# A nanobody against an NtrC family response regulator

An arginine stands out on a helix of the target, a positive charge beside a hydrophobic patch of leucines and isoleucine. The target is a DNA-binding NtrC family response regulator from Sphingomonas, possibly just one domain of it, and the binder is a 125-residue nanobody. Every structure and binding effect here is computed rather than measured.

Target sequence: MPVNQRTVLVVEDDHLILLNARILLENAGLSVLVANDALQALELLDARPEVSALFTDVIMPGPIDGVALAEEVSRRRPDIPVFITSGSPETAQRTLPASASFLPKPYTASQLTSLLVA

Starting nanobody: QVQLVESGGGSVQAGGSLRLSCAASGSISSFDIVGWFRQAPGKEREGVAALITRSGRTYYANSVKGRFTVSLDNAKNTVYLQMNSLKPEDTALYYCAAFNLSGWRFGGGLYNDYWGQGTQVTVSA

In silico complex, binder last:
């Protein structure tokens, strides 16, 4: 799928981190949709079939964290890649979904775009 | 159509302070998020500070936390960035930005991004 037809759903509760990620990914030619928690992300995934990738933080408010979100998205949409980011060493030891890729924080623009554009 | 105009940039020695201003031609409180971004030569643009207009809640990059303060003066329709304890790595072109989140409930794209032209901040060692 061409980069300009890819839509990434970015899930992050910190609005500044969210806007940073959106700007970097849009500069790389991707379309971006945003959500502040897992529930909004799942509602958006169902409402927007053009979503072609998930990029989520692990630690978020509410009953569903980013690993649980990634598991649910992998089950609902096994056709899309899932990317998980975290700054916590403790979350690096959790079992990730088999199809998920991990990006530790802090990450550079180059690291983010190389991962999601590839 | 909203225009954002930055001012207050300049050159300062390390440890110094600057205050950036961003005047909006329309009501700044009509946006969901206002804030400041910066771009250093050879680097991607990065968020520095953001403020949620309805709640006043603020967010900062880790590299500036404790040194920079974003604020909003609704009466003057102006967003400020107070920059203290400046370091050479703070050298960048600083942009004011304002955002409305289209389709907030479903997290739709940020269709109404507004950006200023940028103001240069240079911090000498």
């Amino acid at each position: 799928m061409p980069v300009n037809q890819r839509t990434v759903l970015v899930v992050e509760d910190d609005h500044l981190i969210l806007l940073n990620a959106r700007i970097l990914l849009e500069n790389a030619g991707l379309s971006v949709l945003v959500a502040n928690d897992a529930l909004q992300a799942l509602e958006l995934l169902d409402a927007r079939p053009e979503v072609s990738a998930l990029f989520t933080d692990v630690i978020m408010p509410g009953p569903i964290d980013g690993v649980a979100l990634a598991e649910e998205v992998s089950r609902r949409r096994p056709d899309i890649p899932v990317f998980i980011t975290s700054g916590s060493p403790e979350t690096a030891q959790r079992t990730l979904p088999a199809s998920a890729s991990f990006l530790p924080k802090p990450y550079t623009a180059s690291q983010l775009t190389s991962l999601l554009v590839a | 159509q909203v225009q954002l105009v930055e001012s207050g940039g300049g050159s300062v020695q390390a440890g110094g302070s600057l205050r950036l201003s961003c005047a909006a031609s329309g009501s700044i409180s009509s946006f969901d998020i206002v804030g400041w971004f910066r771009q250093a030569p050879g680097k991607e643009r990065e968020g520095v500070a953001a403020l949620i207009t309805r709640s006043g809640r603020t967010y900062y990059a880790n590299s500036v936390k404790g040194r920079f303060t974003v604020s909003l003066d609704n009466a003057k329709n102006t967003v400020y960035l107070q920059m203290n304890s400046l370091k050479p790595e703070d050298t960048a072109l600083y942009y004011c930005a304002a955002f409305n989140l289209s389709g907030w409930r479903f997290g739709g794209g940020l269709y109404n991004d507004y950006w200023g032209q940028g103001t240069q901040v240079t911090v000498s060692a």

Numbering runs sequentially along each chain, not by an antibody scheme. In the starting model, the binder's Ile33, Ala50, Ile52, Tyr59 and Phe99 cover the target's Asp14, His15, Leu16 and Leu19. Framework residues Phe37 and Trp115 rest against target Ile23, and binder Asp113 meets the arginine, Arg22.

## The base of CDR3, opposite Arg22

Step 1 is Asp113Tyr. The binder's aspartate forms a salt bridge with target Arg22, but also lies near the like charge of target Glu26. Put simply, the swap is predicted to make this binder stick far less tightly. The variant has no reliable placement on the target. Losing the salt bridge plausibly costs more than relief from Glu26 returns, and the starting design remains the current lead.

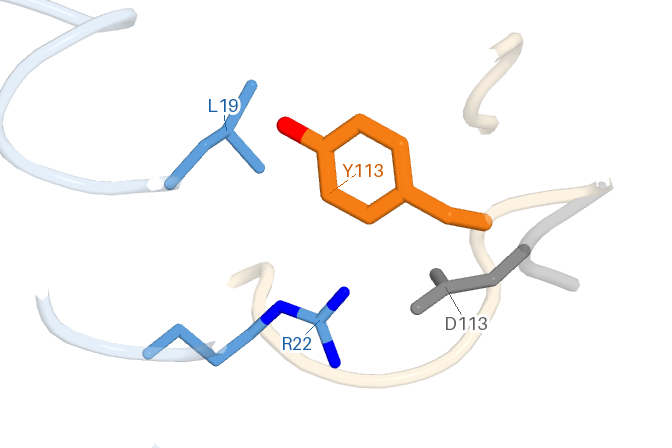
Asp113Tyr laid onto the earlier pose, with the old side chain in gray, the new one in orange and target Leu19 and Arg22 in blue. Each close-up shows one of several predicted models, with close polar atoms joined by dashes; only those that persist from model to model count as bonds in the text.

Step 2, Asp113Glu, keeps the charge that pairs with target Arg22 and adds a methylene. Within the binder, this change sharply decreases predicted affinity. The model finds no convincing complex, so charge alone seems insufficient. The longer side chain may misalign with Arg22 or carry its charge toward Glu26.

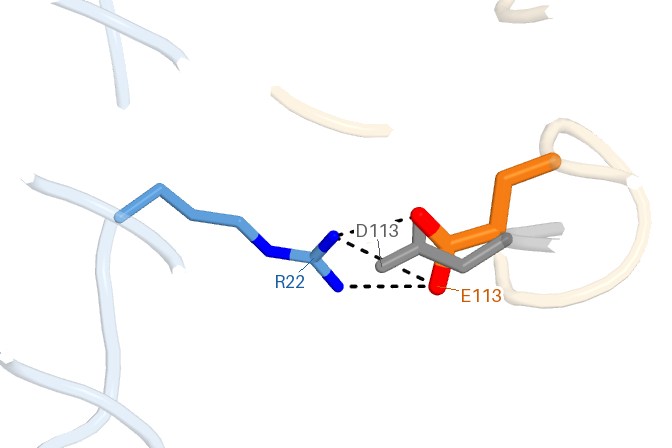
Asp113Glu beside target Arg22.

Step 3, Asp113Asn, replaces the same salt-bridging carboxylate with a neutral amide of similar shape. If the binder takes on this swap, its engagement with the target will likely be severely impaired. Its position is again uncertain. Together with the glutamate result, this suggests that the site needs both negative charge and short reach.

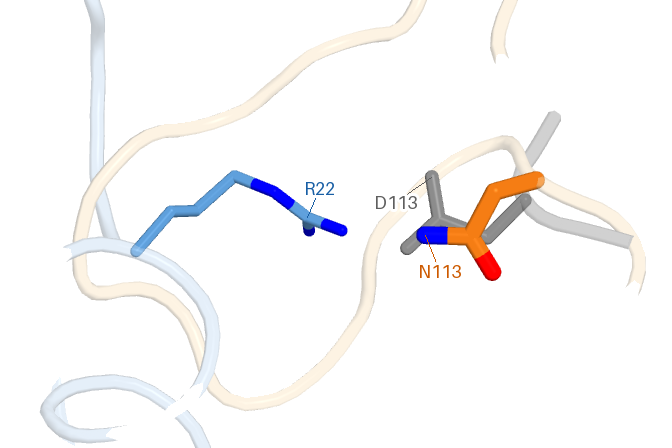
Asp113Asn laid onto the earlier pose, next to target Arg22.

## Along the CDR3 loop

Step 4 is Trp104Arg, at a binder tryptophan with no lasting target contact. If this swap were made, binding would probably be improved. The arginine has no consistent partner in this model either, so contacts do not explain the gain. Trp104Arg is carried forward in the current lead.

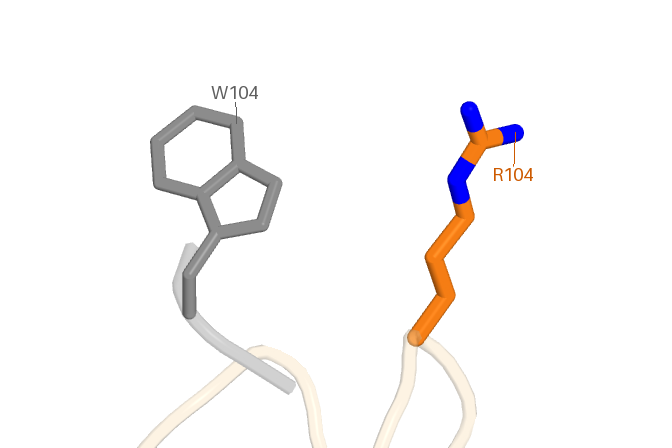
Trp104Arg with the old binder laid onto the new pose and no target residue near enough to draw.

Step 5, Asp113Leu, exchanges the binder's partner for target Arg22 for a branched hydrocarbon. Put simply, the binder is expected to hold the target much more weakly than the current lead does. No dependable binding mode emerges. Leucine cannot form a salt bridge, which fits the earlier reading of this position, and Asp113 stays.

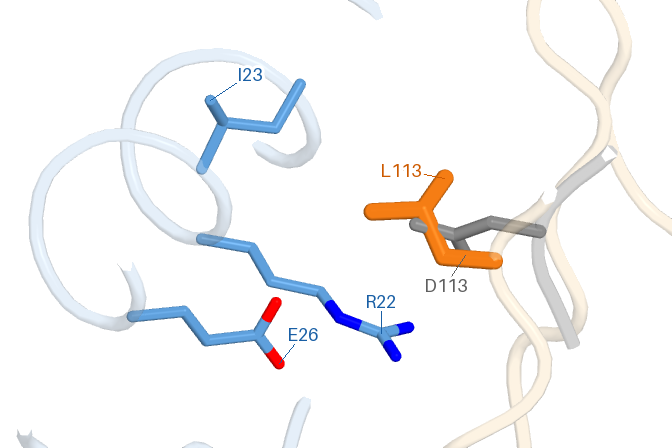
Asp113Leu with target Arg22, Ile23 and Glu26.

Step 6 is Tyr111Lys. The binder's tyrosine lies against Leu19 on the target's helix and Val34 on a strand. The change decreases modelled affinity and is dropped. Lysine keeps no regular contact, although binder Tyr59 gains a hydrogen bond to target His15, and binder Leu110 now touches target Arg22 and bonds to it through the backbone. These additions apparently fail to replace the ring's packing.

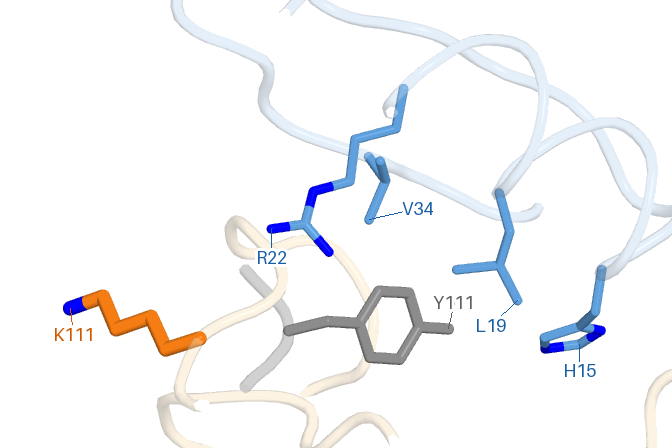
Tyr111Lys with target His15, Leu19, Arg22 and Val34.

Step 7, Phe106Ser, puts a small polar residue in place of a binder phenylalanine that has no stable hold on the target. With this swap, engagement will likely be enhanced. The serine only grazes target Ala47, too little to explain the result, though the loop may settle more easily without a bulky hydrophobic group. The current lead becomes Trp104Arg + Phe106Ser.

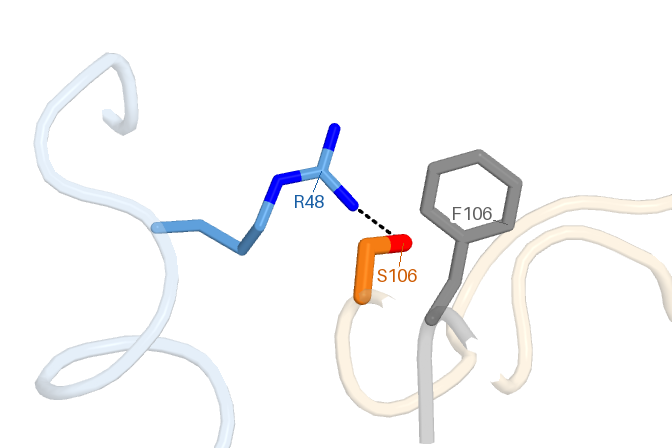
Phe106Ser near target Arg48.

Step 8, Ser106Leu, replaces that serine, with its faint touch on target Ala47. If this swap were made, binding would probably be badly compromised. Leucine finds no steady partner, and the nanobody shifts. Binder Leu101 reaches target Val34, while Tyr59 bonds to target His15 and Tyr111 to the backbone of target Val32. However, binder Glu44 leaves target Leu24, Tyr111 leaves target Leu19, and the backbone hydrogen bond from binder Gly109 to target Val34 breaks. Serine stays, and its advantage over both phenylalanine and leucine suggests that small size or polarity matters here.

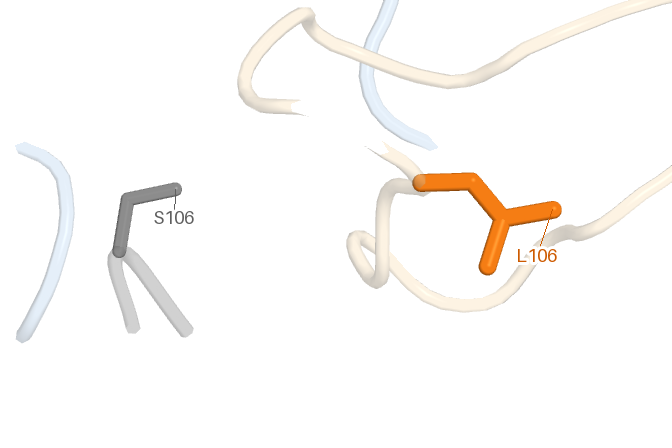
Ser106Leu with the old binder laid onto the new pose and no target residue within drawing range.

## CDR2 and CDR3 over the helix leucines

Step 9 is Ala50Phe, in CDR2, where the binder's methyl group sits against target Leu16. Put simply, the swap makes the modelled binder stick far less tightly. The complex can no longer be placed with confidence. A phenyl ring probably overfills a space that suits alanine, so Ala50 is kept.

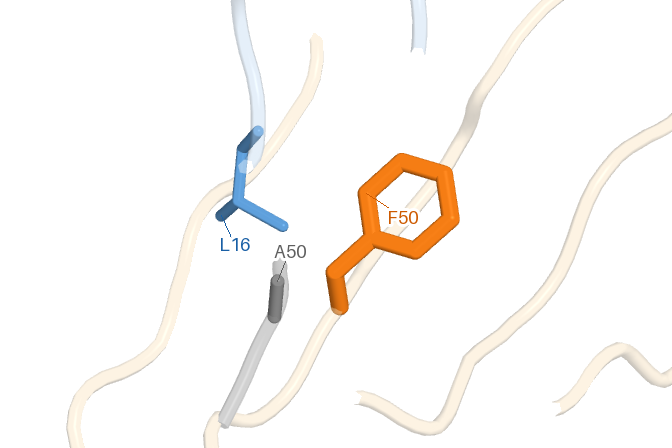
Ala50Phe beside target Leu16.

Step 10 is Tyr111Glu. In the current lead, this tyrosine contacts target Leu19, Arg22 and Val34. The change greatly decreases predicted affinity. Glutamate makes no persistent contact, even with Arg22 nearby. Binder Leu110 moves from target Leu33 to Arg22, Gly109 loses its backbone bond to target Val34, and Tyr59 gains a hydrogen bond to target His15. As with lysine, a charged chain seems a poor substitute for a ring on this largely hydrophobic surface.

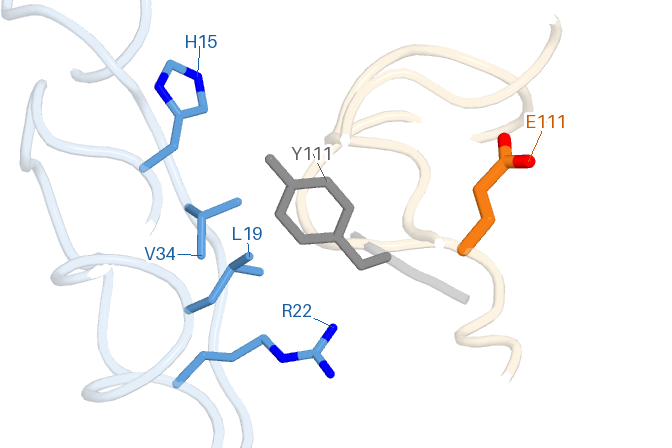
Tyr111Glu with target His15, Leu19, Arg22 and Val34.

Step 11, Phe99Thr, changes a ring at the start of CDR3 that leans on target Leu19. If the binder takes it on, engagement will likely be strongly impaired. There is no trustworthy bound structure to inspect, but threonine is probably too short and polar to cover the leucine. The current lead is unchanged.

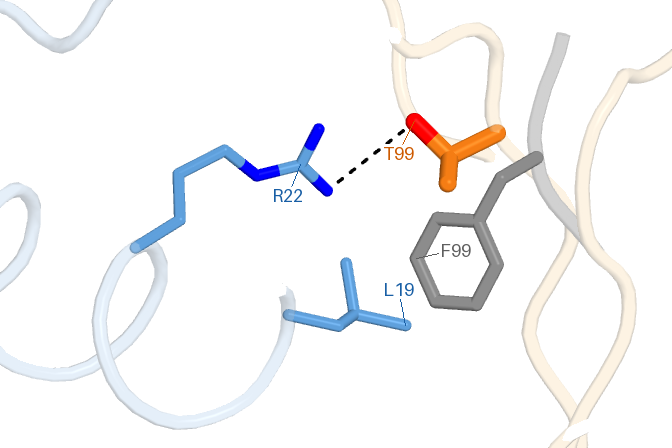
Phe99Thr with target Leu19 and Arg22.

## CDR3 against the target's strand

Step 12, Leu110Val, shortens a binder side chain that rests on target Leu33. If this swap were made, binding would probably be about the same. Valine falls out of regular contact, binder Gly109 loses its bond to target Val34, and Tyr111 leaves target Leu19. New hydrogen bonds, from Tyr59 to target His15 and from Tyr111 to the Val34 backbone, may compensate. The current lead keeps Leu110.

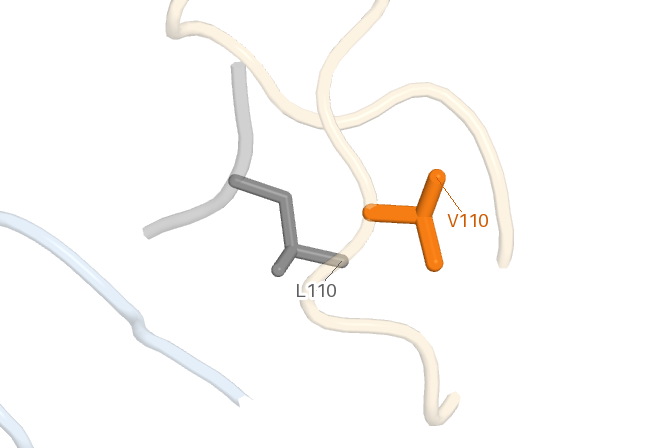
Leu110Val with the old binder laid onto the new pose and no target residue close enough to show.

Step 13 is Gly109Ala. The binder's glycine shares a backbone-to-backbone hydrogen bond with target Val34. The change decreases computed affinity, even though alanine keeps that bond and adds packing against target Leu33 and Leu44. The contacts do not account for the loss. Perhaps the loop prefers a backbone shape that comes more easily to glycine, which stays.

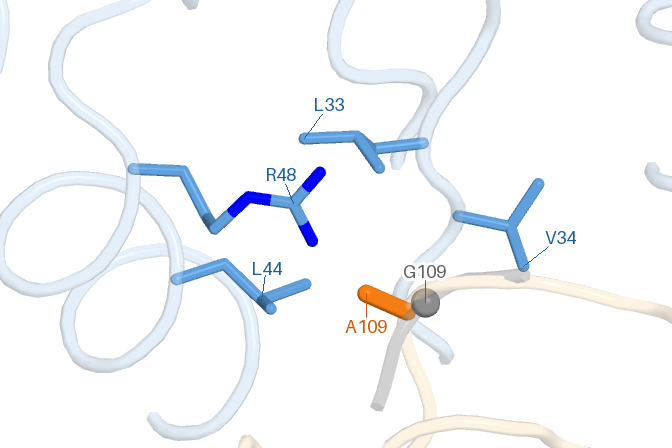
Gly109Ala with target Leu33, Val34, Leu44 and Arg48.

Step 14, Gly103Pro, changes a CDR3 glycine that makes no sustained contact with the target. Put simply, the swap is predicted to make this binder stick more tightly. Proline settles against target Leu33 and the binder repositions. Binder Tyr111 trades target Leu19 for Leu33 and bonds to the Val34 backbone, while Gly109 gives up its own bond there. Proline may both stiffen the loop and supply a hydrophobic surface for the strand. It joins the current lead.

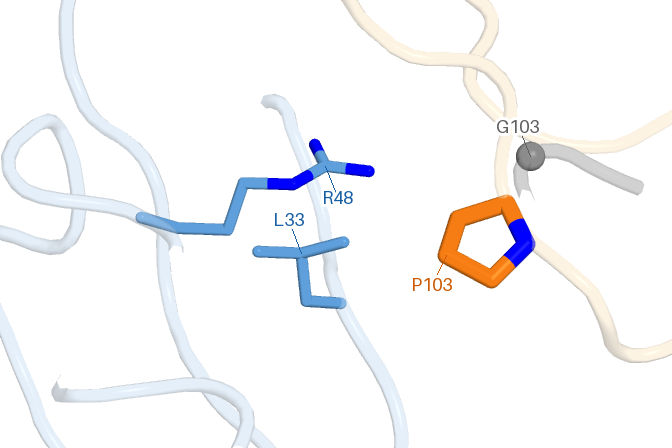
Gly103Pro with target Leu33 and Arg48.

Step 15 is Tyr111Trp. The binder's tyrosine now touches target Arg22, Leu33 and Val34 and hydrogen bonds to the Val34 backbone. The change steeply decreases expected affinity. Tryptophan contacts target His15, Leu19, Arg22 and Val34, but lacks that hydrogen bond, and the binder moves. Binder Phe37 regains target Leu19 and Gly109 regains its bond to Val34, while Pro103 comes off Leu33. The larger ring probably disrupts the fit along the strand, so aromatic character alone seems insufficient.

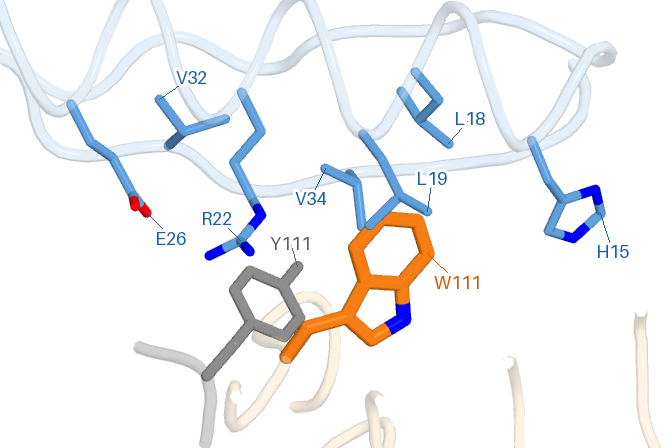
Tyr111Trp among target residues including His15, Leu19, Arg22 and Val34.

## The whole interface

The best design is Gly103Pro + Trp104Arg + Phe106Ser. It is predicted to bind far better than the starting nanobody, and its interface is modelled with confidence.

Final nanobody: QVQLVESGGGSVQAGGSLRLSCAASGSISSFDIVGWFRQAPGKEREGVAALITRSGRTYYANSVKGRFTVSLDNAKNTVYLQMNSLKPEDTALYYCAAFNLSPRRSGGGLYNDYWGQGTQVTVSA

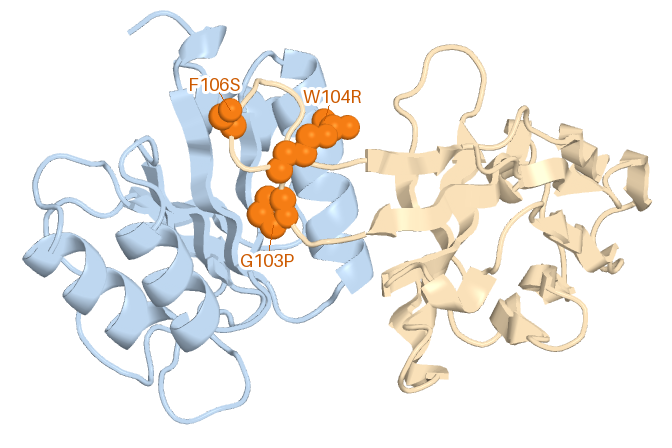
The final complex, with the target in pale blue, the binder in pale orange and the side chains changed from the start as orange spheres.

On the target's helix, the predictions favor a short acid, Asp113, opposite Arg22, a small Ala50 against Leu16, and the ring of Phe99 over Leu19. The binder's Ile33, Ile52 and Tyr59 around target His15, and Phe37 and Trp115 on target Ile23, also line this face, though none is varied here.

On the target's strand, they favor Pro103 against Leu33, and Tyr111, which combines packing with a hydrogen bond to the Val34 backbone. The intervening loop does best with glycine at 109, a small polar serine at 106, and arginine at 104, whose backbone bonds to target Arg48 in the final model. Position 110 accepts leucine or valine.

The predictions argue against replacing Asp113, enlarging Ala50, shrinking Phe99, placing hydrophobic bulk at 106, or putting a charge or a larger ring at 111. They appear to reward a CDR3 loop that fits the strand over one that simply touches more of the target.